The target is a helix-turn-helix domain protein from Acidobacteriaceae.

Target sequence (residues unprefixed): MNLSSVGIPSNTNGQDASVNQSYSLPRDISSRFGRRLRELRQSRNLTQLAMAEQFGIDRSFISDVECGRKSISLPTLEVMALGFKLSLSDILRGI

Starting antibody Fv (heavy chain H: and light chain L:, each numbered sequentially): VH: EVQLVESGGGLVQPGGSLRLSCAASGFTSNLQRQHWVRQAPGKGLEWVAAINPGIGKTYYADSVKGRFTISADTSKNTAYLQMNSLRAEDTAVYYCSRYDPEKPPDVWGQGTLVTVSS VL: DIQMTQSPSSLSASVGDRVTITCRASQDIYEALAWYQQKPGKAPKLLIYSADKLQSGVPSRFSGSRSGTDFTLTISSLQPEDFATYYCQQKDKSPYTFGQGTKVEIK

Modelled complex:
């Protein structure tokens, strides 16, 4: 887990230019996903600790991801999607 | 009703192996971690290991890393603790526990005794 | 690893006494602390989660509080069934370490 590395090594590849003109979000994807994750958690009235227990992941990891300090693996993203009862495309909406 | 049942404890010589089982019933989700916690005779509680059965992610205390392996068979709703290279200080009652999101609190088994002695 | 230092290791008290047990975490764990009660020969029973939230079915004489990395379990008026050993456990990140325990004995 290396949050200090360039957090967007591949997200500039294949990114549609029309998408770039529609928002002024942080460049790196870890920060953008972190914001999305916090919004999803808060909309369900979950603390980080409650989410940690329900989804089976560390509270400290949730905090690091929400703050953009860590990226997540696809298996972990699937756990989060299952826990929120969302599809993978829905959990990534707006990123 | 949610239940956890441990089995597989017994007497083993130092350097030996045992496999503990934690059979779960009544759970509707496999996202919650299944934990092993041990307690040596007359001593306090020590967290040992956990697994997220849904994705197979594992977690270990430093005292058991490299010697113990936690795994899960979701088709049987059972987690396993493979204990290798056992030492006298591994003697303890081993409990399994798991968070129940539908009816907290945590669910605990009754424990299974492991004795490592020559 | 996060060290949980629990004090005292034992105490003697009478029915009706106010009992206070403390845990200190070696680093910030936010509210991620649980308190358990254990009686001889039994599995631990959760009393308090998230530092200060009372588990369902646990009497209201039990309460928890947090000040920074210091956590307190309080029994406002000790009852005969409260003589047991109490443990804190941090839930912030693995390994999910316990304090060493506090045995509450009848005086």
């Amino acid at each position: 887990m290396n949050l200090s590395s360039v957090g967007i090594p591949s997200n500039t590849n294949g990114q549609d230019a029309s998408v770039n003109q529609s928002y002024s979000l942080p460049r790196d994807i870890s920060s953008r996903f972190g914001r999305r994750l916090r919004e999803l958690r808060q909309s369900r009235n979950l603390t980080q600790l409650a989410m940690a227990e329900q989804f089976g992941i560390d509270r400290s990891f949730i905090s690091d991801v929400e703050c953009g300090r860590k990226s997540i693996s696809l298996p972990t993203l699937e756990v989060m999607a299952l826990g929120f009862k969302l599809s993978l495309s829905d959990i990534l909406r707006g990123i | 009703e949610v239940q956890l049942v441990e089995s597989g404890g017994g007497l083993v010589q130092p350097g030996g192996s045992l496999r503990l089982s934690c059979a779960a019933s009544g759970f509707t989700s496999n996202l919650q971690r299944q934990h092993w916690v041990r307690q040596a005779p007359g001593k306090g509680l020590e967290w040992v290991a956990a697994i997220n059965p849904g994705i197979g992610k594992t977690y270990y205390a430093d005292s058991v890393k490299g010697r113990f392996t936690i795994s899960a068979d979701t088709s049987k709703n059972t987690a396993y603790l493979q204990m290798n290279s056992l030492r006298a200080e591994d003697t303890a009652v081993y409990y399994c526990s798991r968070y129940d999101p539908e009816k907290p609190p945590d669910v605990w088994g009754q424990g299974t005794l492991v004795t490592v002695s020559s | 690893d996060i060290q949980m230092t629990q004090s005292p290791s034992s105490l003697s008290a009478s029915v009706g006494d106010r009992v206070t047990i403390t845990c200190r975490a070696s680093q910030d764990i936010y509210e991620a602390l649980a308190w358990y009660q254990q009686k001889p020969g039994k599995a631990p029973k959760l009393l308090i989660y998230s530092a200060d939230k009372l588990q369902s079915g646990v009497p209201s004489r039990f309460s928890g509080s947090r000040s920074g990395t210091d956590f307190t379990l309080t029994i406002s008026s000790l009852q005969p069934e409260d003589f047991a050993t109490y443990y804190c456990q941090q839930k912030d990140k693995s390994p999910y370490t316990f304090g060493q325990g506090t045995k509450v004995e009848i005086k």

All structures here, and all verdicts on binding, are computed rather than measured.

Q: H:Asn52 hydrogen-bonds to the backbone of Phe55 and Gly56, while H:Tyr99 rests against Glu53 and Gln54. Does H:Asn52→Tyr + H:Tyr99→Trp compromise recognition of the target?

A: Yes, predicted recognition suffers badly, and no reliable complex emerges. The larger rings may not fit, though either mutation could be responsible.

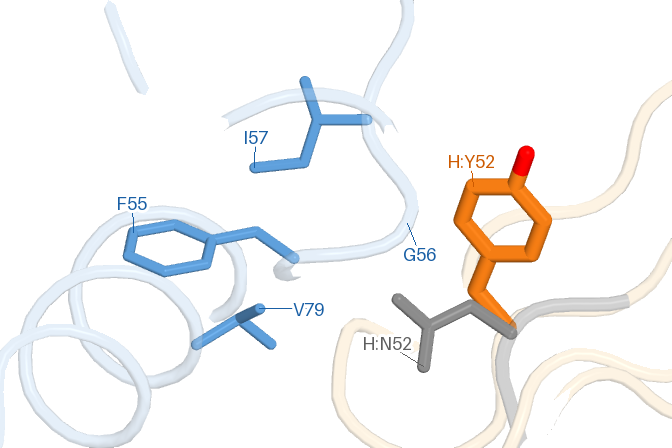
H:Asn52→Tyr near Phe55 and Gly56, with the old side chain gray, the new one orange and target residues blue. Here and below, any dashes link polar atoms that lie close in one sampled model; only those that persist from model to model count as bonds in the text.

Q: H:Leu31 packs against Phe55 and Leu82; H:Tyr59 only grazes the Gly56–Asp58 loop. Would dropping H:Leu31→Phe + H:Tyr59→Glu mean missing a better binder?

A: No, predicted binding declines. H:Phe31 touches Phe55 and Val79, H:Glu59 finds no lasting partner, and H:Gln32 stops packing against Gln54. The ring may fit less neatly, or the new acid may repel Asp58.

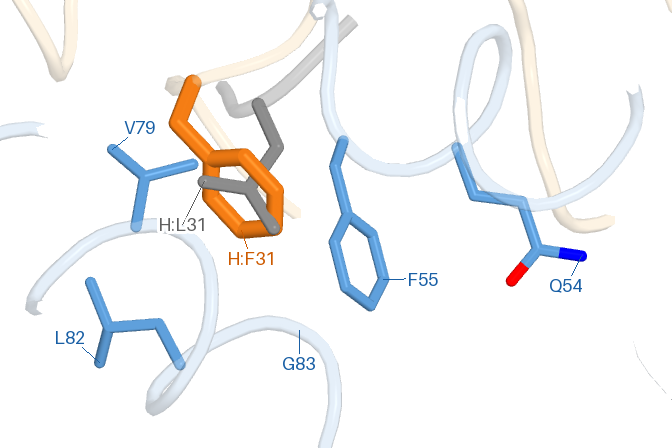
H:Leu31→Phe beside Phe55, Val79 and Leu82.

Q: L:Ser50 just brushes Leu49. Would the L:Ser50→Lys variant bind less well than the parent?

A: Yes, less well by prediction. The lysine packs against Leu49, but L:Lys91 loses its salt bridge to Glu53. The added positive charge may unsettle that pairing.

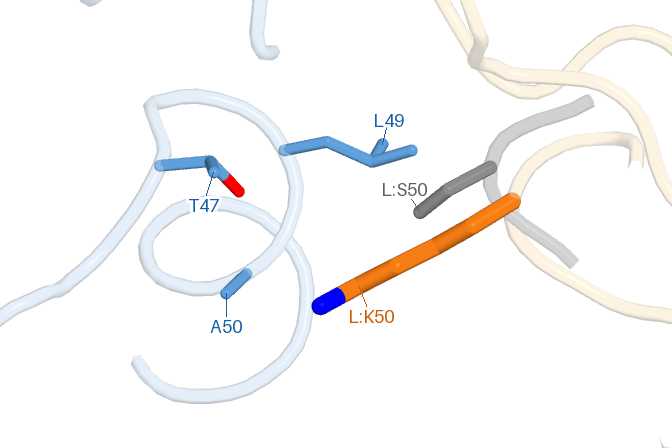
L:Ser50→Lys near Thr47, Leu49 and Ala50.

Q: The backbone of L:Ser94 hydrogen-bonds to Asp58. What does L:Ser94→Thr do to affinity?

A: It raises predicted affinity, and this variant becomes the parent. Threonine keeps the backbone bond, adds a side-chain hydrogen bond and packs against Asp58. Its methyl group probably helps hold the hydroxyl in position. Meanwhile, H:Arg33 switches its hydrogen bond from the backbone of Ile57 to that of Gly56.

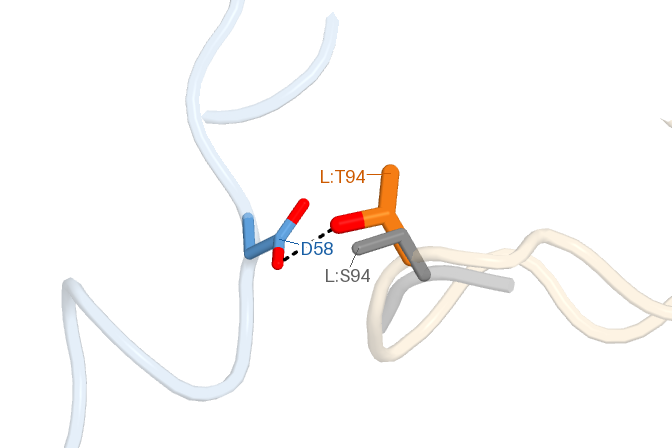
L:Ser94→Thr beside Asp58.

Q: L:Ala32 sits against Leu49, while L:Asp92 makes backbone hydrogen bonds with Arg59 and Ser60 and a salt bridge with Arg59. Does L:Ala32→Ser + L:Asp92→Glu compromise recognition?

A: Yes, severely in the model. L:Ser32 still touches Leu49 and L:Glu92 keeps the salt bridge, but the backbone bonds vanish. L:Glu31 also loses its packing on Leu49, and L:Thr94 its packing on Asp58. The longer acid may displace the loop, though the serine could contribute.

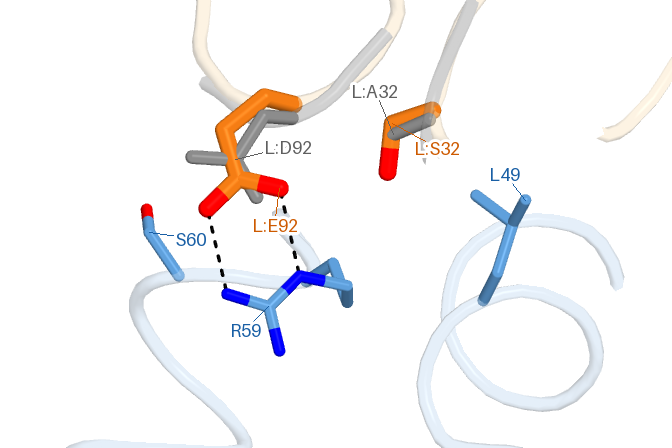
L:Asp92→Glu + L:Ala32→Ser near Leu49, Arg59 and Ser60.

Q: H:Tyr99 lies against Glu53 and Gln54, whereas H:Lys103 has no regular contact. If I skip H:Tyr99→Leu + H:Lys103→Tyr, do I miss a better binder?

A: No, modelled binding weakens. H:Leu99 reaches only Glu53, and H:Tyr103 finds no steady partner. The L:Lys91–Glu53 salt bridge breaks again, which may explain the decline.

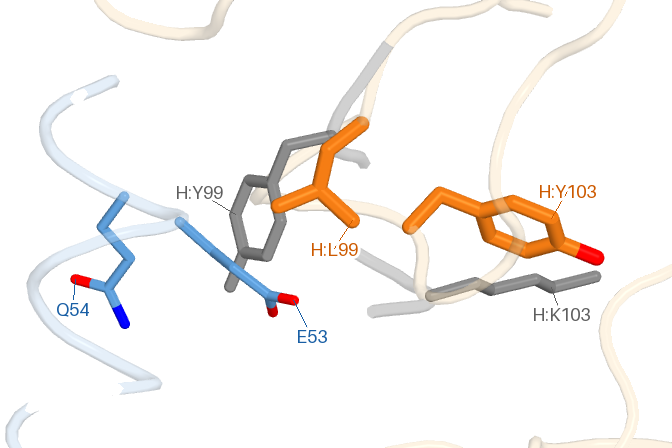
H:Tyr99→Leu + H:Lys103→Tyr, with Glu53 and Gln54.

Q: H:Leu31 touches Phe55 and Leu82, and H:Ile55 touches Val79. Would H:Leu31→Gln + H:Ile55→Arg bind less well than the parent?

A: Yes, it is expected to bind far less well, and the model cannot place it reliably. Both mutations bring polar groups to a hydrophobic patch, a plausible cost that cannot be pinned on either alone.

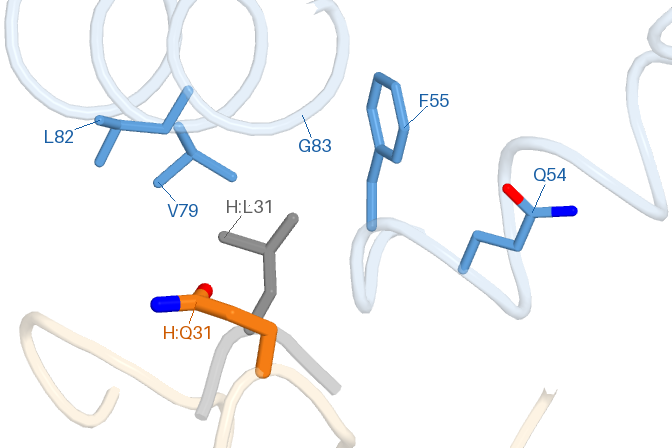
H:Leu31→Gln near Phe55, Val79 and Leu82.

Q: H:Leu31 covers that same patch, and H:Asn52 now bonds to the backbone of Phe55. What does H:Leu31→Gln + H:Asn52→Tyr do to affinity?

A: Predicted affinity falls sharply, with no dependable binding geometry. Each mutation has now appeared in two poor pairings, but never alone. Losing hydrophobic packing and a compact hydrogen-bonding amide could both hurt.

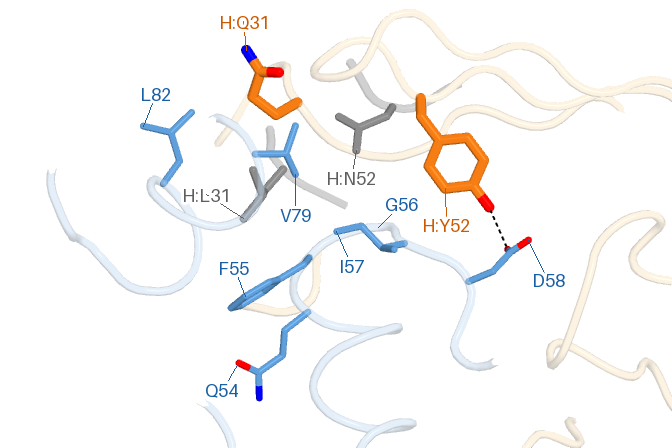
H:Asn52→Tyr + H:Leu31→Gln near Phe55, Gly56 and Leu82.

Q: H:Arg33 lies along Gly56 and Ile57, bonds to the Gly56 backbone and forms a salt bridge with Asp58. Does H:Arg33→Trp compromise recognition?

A: Yes, computed recognition is much poorer. Tryptophan covers the loop and bonds to the Ala52 backbone, but cannot supply the salt bridge. H:Gln32 lets go of Gln54, and L:Asp92 loses its backbone bond to Arg59. This spot apparently needs arginine's charge or slimmer shape.

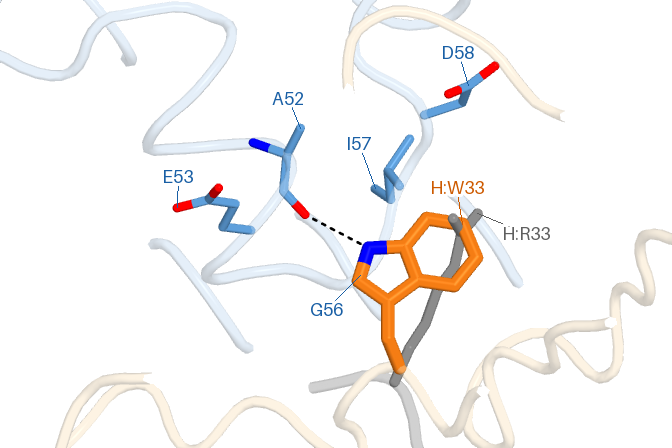
H:Arg33→Trp beside Ala52, Gly56, Ile57 and Asp58.

Q: L:Asp92 holds Arg59 and Ser60, and L:Tyr96 hydrogen-bonds to Asp58. Would leaving out L:Asp92→Trp + L:Tyr96→His cost me a better binder?

A: No, predicted binding drops steeply. The antibody shifts position, with L:Trp92 against Leu49 and Arg59 and L:His96 scarcely reaching Glu53. H:Gln32 loses Gln54, and H:Arg33 stops packing against Ile57. The polar bonds given up probably helped align both chains.

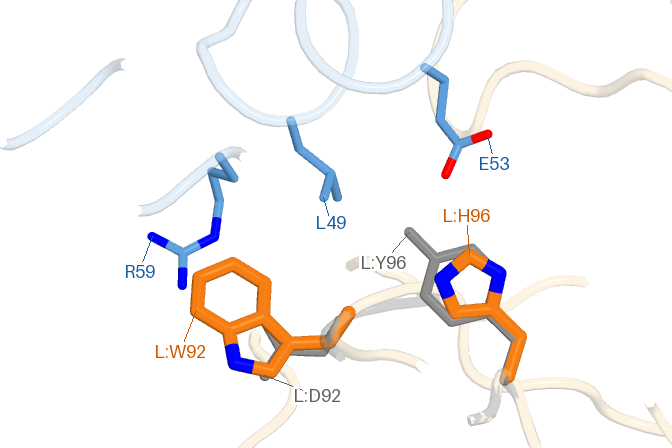
L:Asp92→Trp + L:Tyr96→His near Leu49, Glu53 and Arg59, with the old binder overlaid on the new pose.

Q: H:Tyr99 still packs against Glu53 and Gln54. Would H:Tyr99→Pro bind less well than the parent?

A: No, it is predicted to bind about as well, and the parent stays. Proline makes no lasting contact, and L:Glu31 slips off Leu49. The tyrosine's packing seems dispensable, so its loss alone is unlikely to explain the earlier declines.

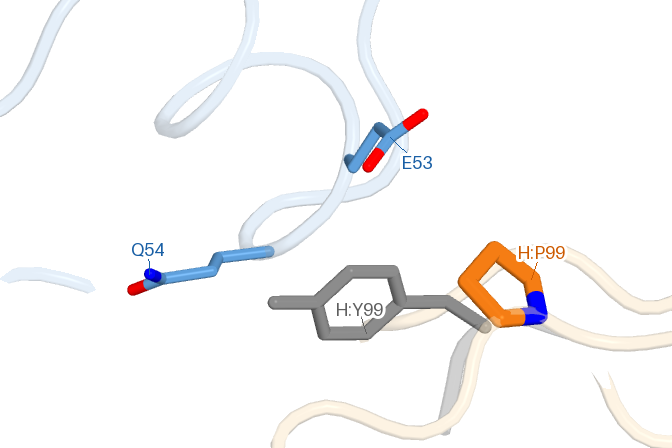
H:Tyr99→Pro near Glu53 and Gln54.

Q: With H:Tyr99 against Glu53 and Gln54, and L:Ala32 against Leu49, what does H:Tyr99→Gln + L:Ala32→Glu do to affinity?

A: It greatly lowers predicted affinity and leaves no convincing complex. Since H:Tyr99 can be replaced, suspicion falls on the larger, charged residue facing Leu49, though neither mutation is tested separately.

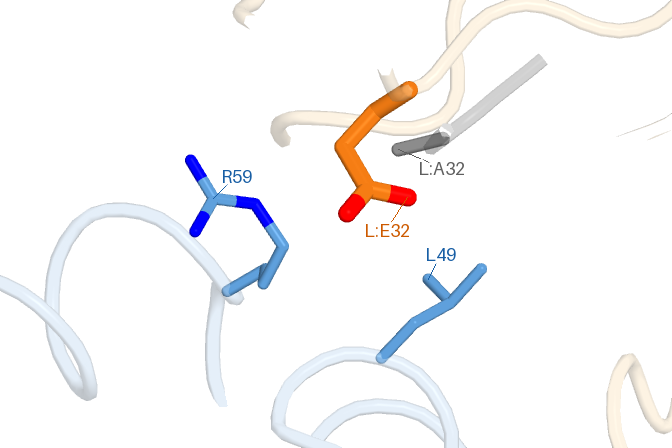
L:Ala32→Glu near Leu49 and Arg59.

Q: H:Ile55 rests on Val79. Does H:Ile55→Asn compromise recognition?

A: No, modelled recognition is essentially unchanged, and the mutation is not carried forward. Asparagine touches Pro75 and Val79 and hydrogen-bonds to Thr76, while H:Leu31 loses Phe55. Gains and losses may cancel, and the position evidently tolerates a small polar residue.

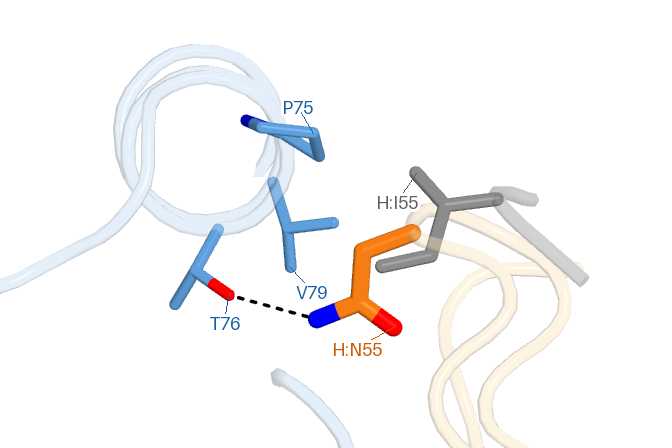
H:Ile55→Asn beside Pro75, Thr76 and Val79.

Q: L:Tyr96 hydrogen-bonds to Asp58. Suppose I drop L:Tyr96→Lys from the panel: would I miss a better binder?

A: No, expected binding declines. Lysine forms a salt bridge with Asp58 and H:Ile55 reaches Thr76, but H:Leu31 and H:Asn52 lose Phe55, and H:Gln32 stops packing against Gln54. The tyrosine ring may brace the interface in a way flexible lysine cannot.

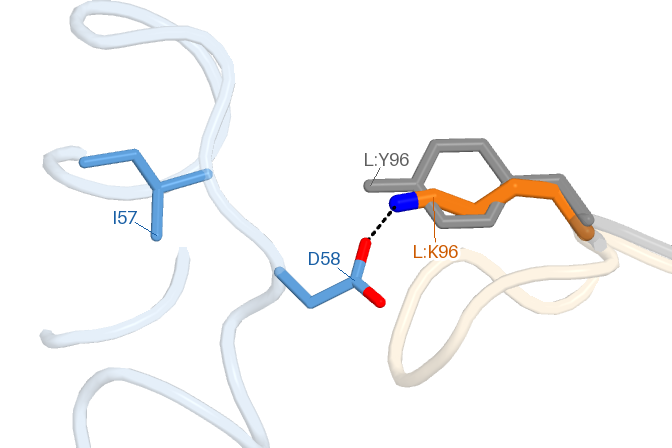
L:Tyr96→Lys beside Ile57 and Asp58.

Q: L:Asp92 bonds to Arg59 and Ser60, and L:Thr94 to Asp58. Would L:Asp92→Gln + L:Thr94→His bind less well than the parent?

A: Yes, far less well by prediction, with no trustworthy placement on the target. Removing an acid and a hydroxyl together probably undoes this loop's polar network.

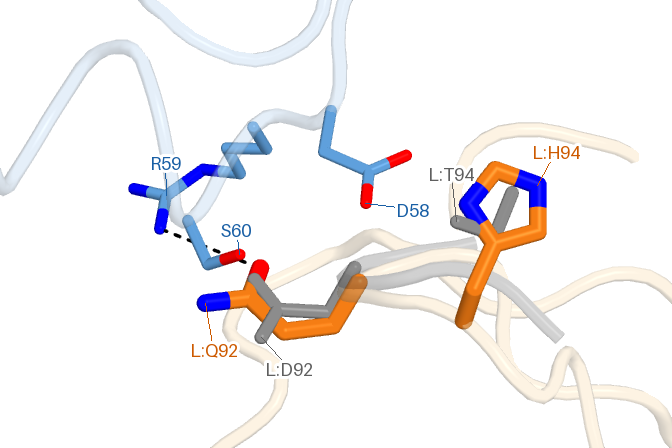
L:Asp92→Gln + L:Thr94→His near Asp58, Arg59 and Ser60.

Q: H:Gly54 has no stable contact, and L:Tyr30 leans on Arg59. What does H:Gly54→Arg + L:Tyr30→Asp do to affinity?

A: Computed affinity rises, and both mutations join the parent. H:Arg54 forms a salt bridge with Glu78 and packs against Leu82, L:Asp30 stays against Arg59, and H:Arg33 regains its bond to the Ile57 backbone. Each new charge complements a target neighbor, so either or both may help.

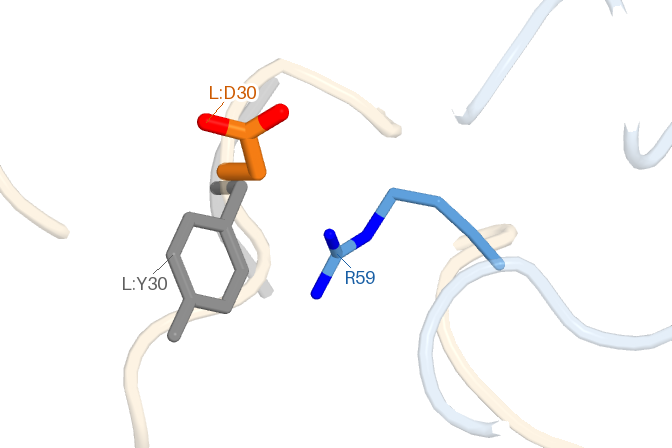
L:Tyr30→Asp beside Arg59.

Q: H:Asp106 has no consistent contact, while L:Lys91 forms a salt bridge with Glu53. Does H:Asp106→Tyr + L:Lys91→Arg compromise recognition?

A: No, predicted recognition improves, and both are kept. L:Arg91 preserves the salt bridge, while H:Tyr106 packs against Glu53 and hydrogen-bonds to it. Holding that glutamate from both chains is a likely benefit, though the mutations' shares are unknown.

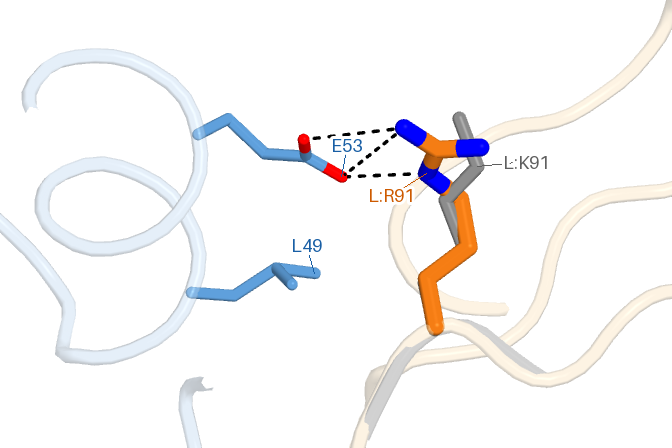
L:Lys91→Arg near Leu49 and Glu53.

The best design carries L:Ser94→Thr + H:Gly54→Arg + L:Tyr30→Asp + H:Asp106→Tyr + L:Lys91→Arg. It is predicted to bind far better than the starting antibody, through a confidently modelled interface.

Final sequence: VH: EVQLVESGGGLVQPGGSLRLSCAASGFTSNLQRQHWVRQAPGKGLEWVAAINPRIGKTYYADSVKGRFTISADTSKNTAYLQMNSLRAEDTAVYYCSRYDPEKPPYVWGQGTLVTVSS VL: DIQMTQSPSSLSASVGDRVTITCRASQDIDEALAWYQQKPGKAPKLLIYSADKLQSGVPSRFSGSRSGTDFTLTISSLQPEDFATYYCQQRDKTPYTFGQGTKVEIK

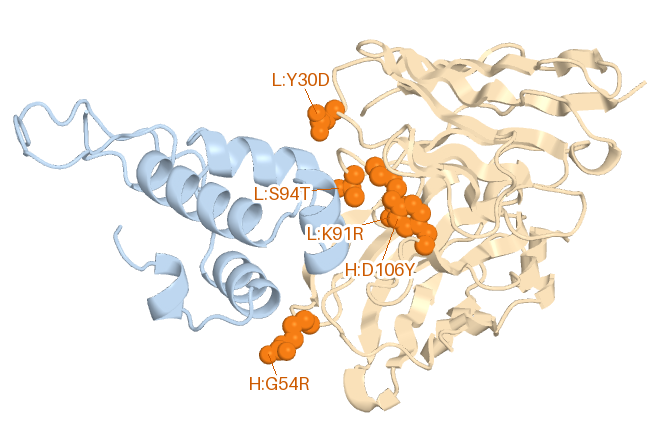
The final complex, with the target pale blue, the binder pale orange and the mutated side chains as orange spheres.

What does this target want? The predictions favor a precise polar network from Glu53 to Ser60. Asp58 takes a positive charge from H:Arg33 and hydroxyls from L:Thr94 and L:Tyr96. Arg59 and Ser60 suit the short acid L:Asp92, with L:Asp30 alongside. Glu53 pairs with a base at L:91 and a hydrogen-bonding ring at H:106, while the amides H:Gln32 and H:Asn52 bond to the backbone from Gln54 to Gly56.

On the flanks, the models favor H:Leu31 against Phe55, Val79 and Leu82, and a small L:Ala32 against Leu49. H:Arg54 also packs against Leu82, although its Glu78 salt bridge is absent from the final model. H:55 and H:99 allow some variation.

The predictions argue against tryptophan at H:33 and lysine at L:50 or L:96. Replacing H:Leu31, H:Asn52, L:Ala32 or L:Asp92 also looks risky, though that evidence comes only from paired mutations. A new contact is best judged by whether the existing network survives it.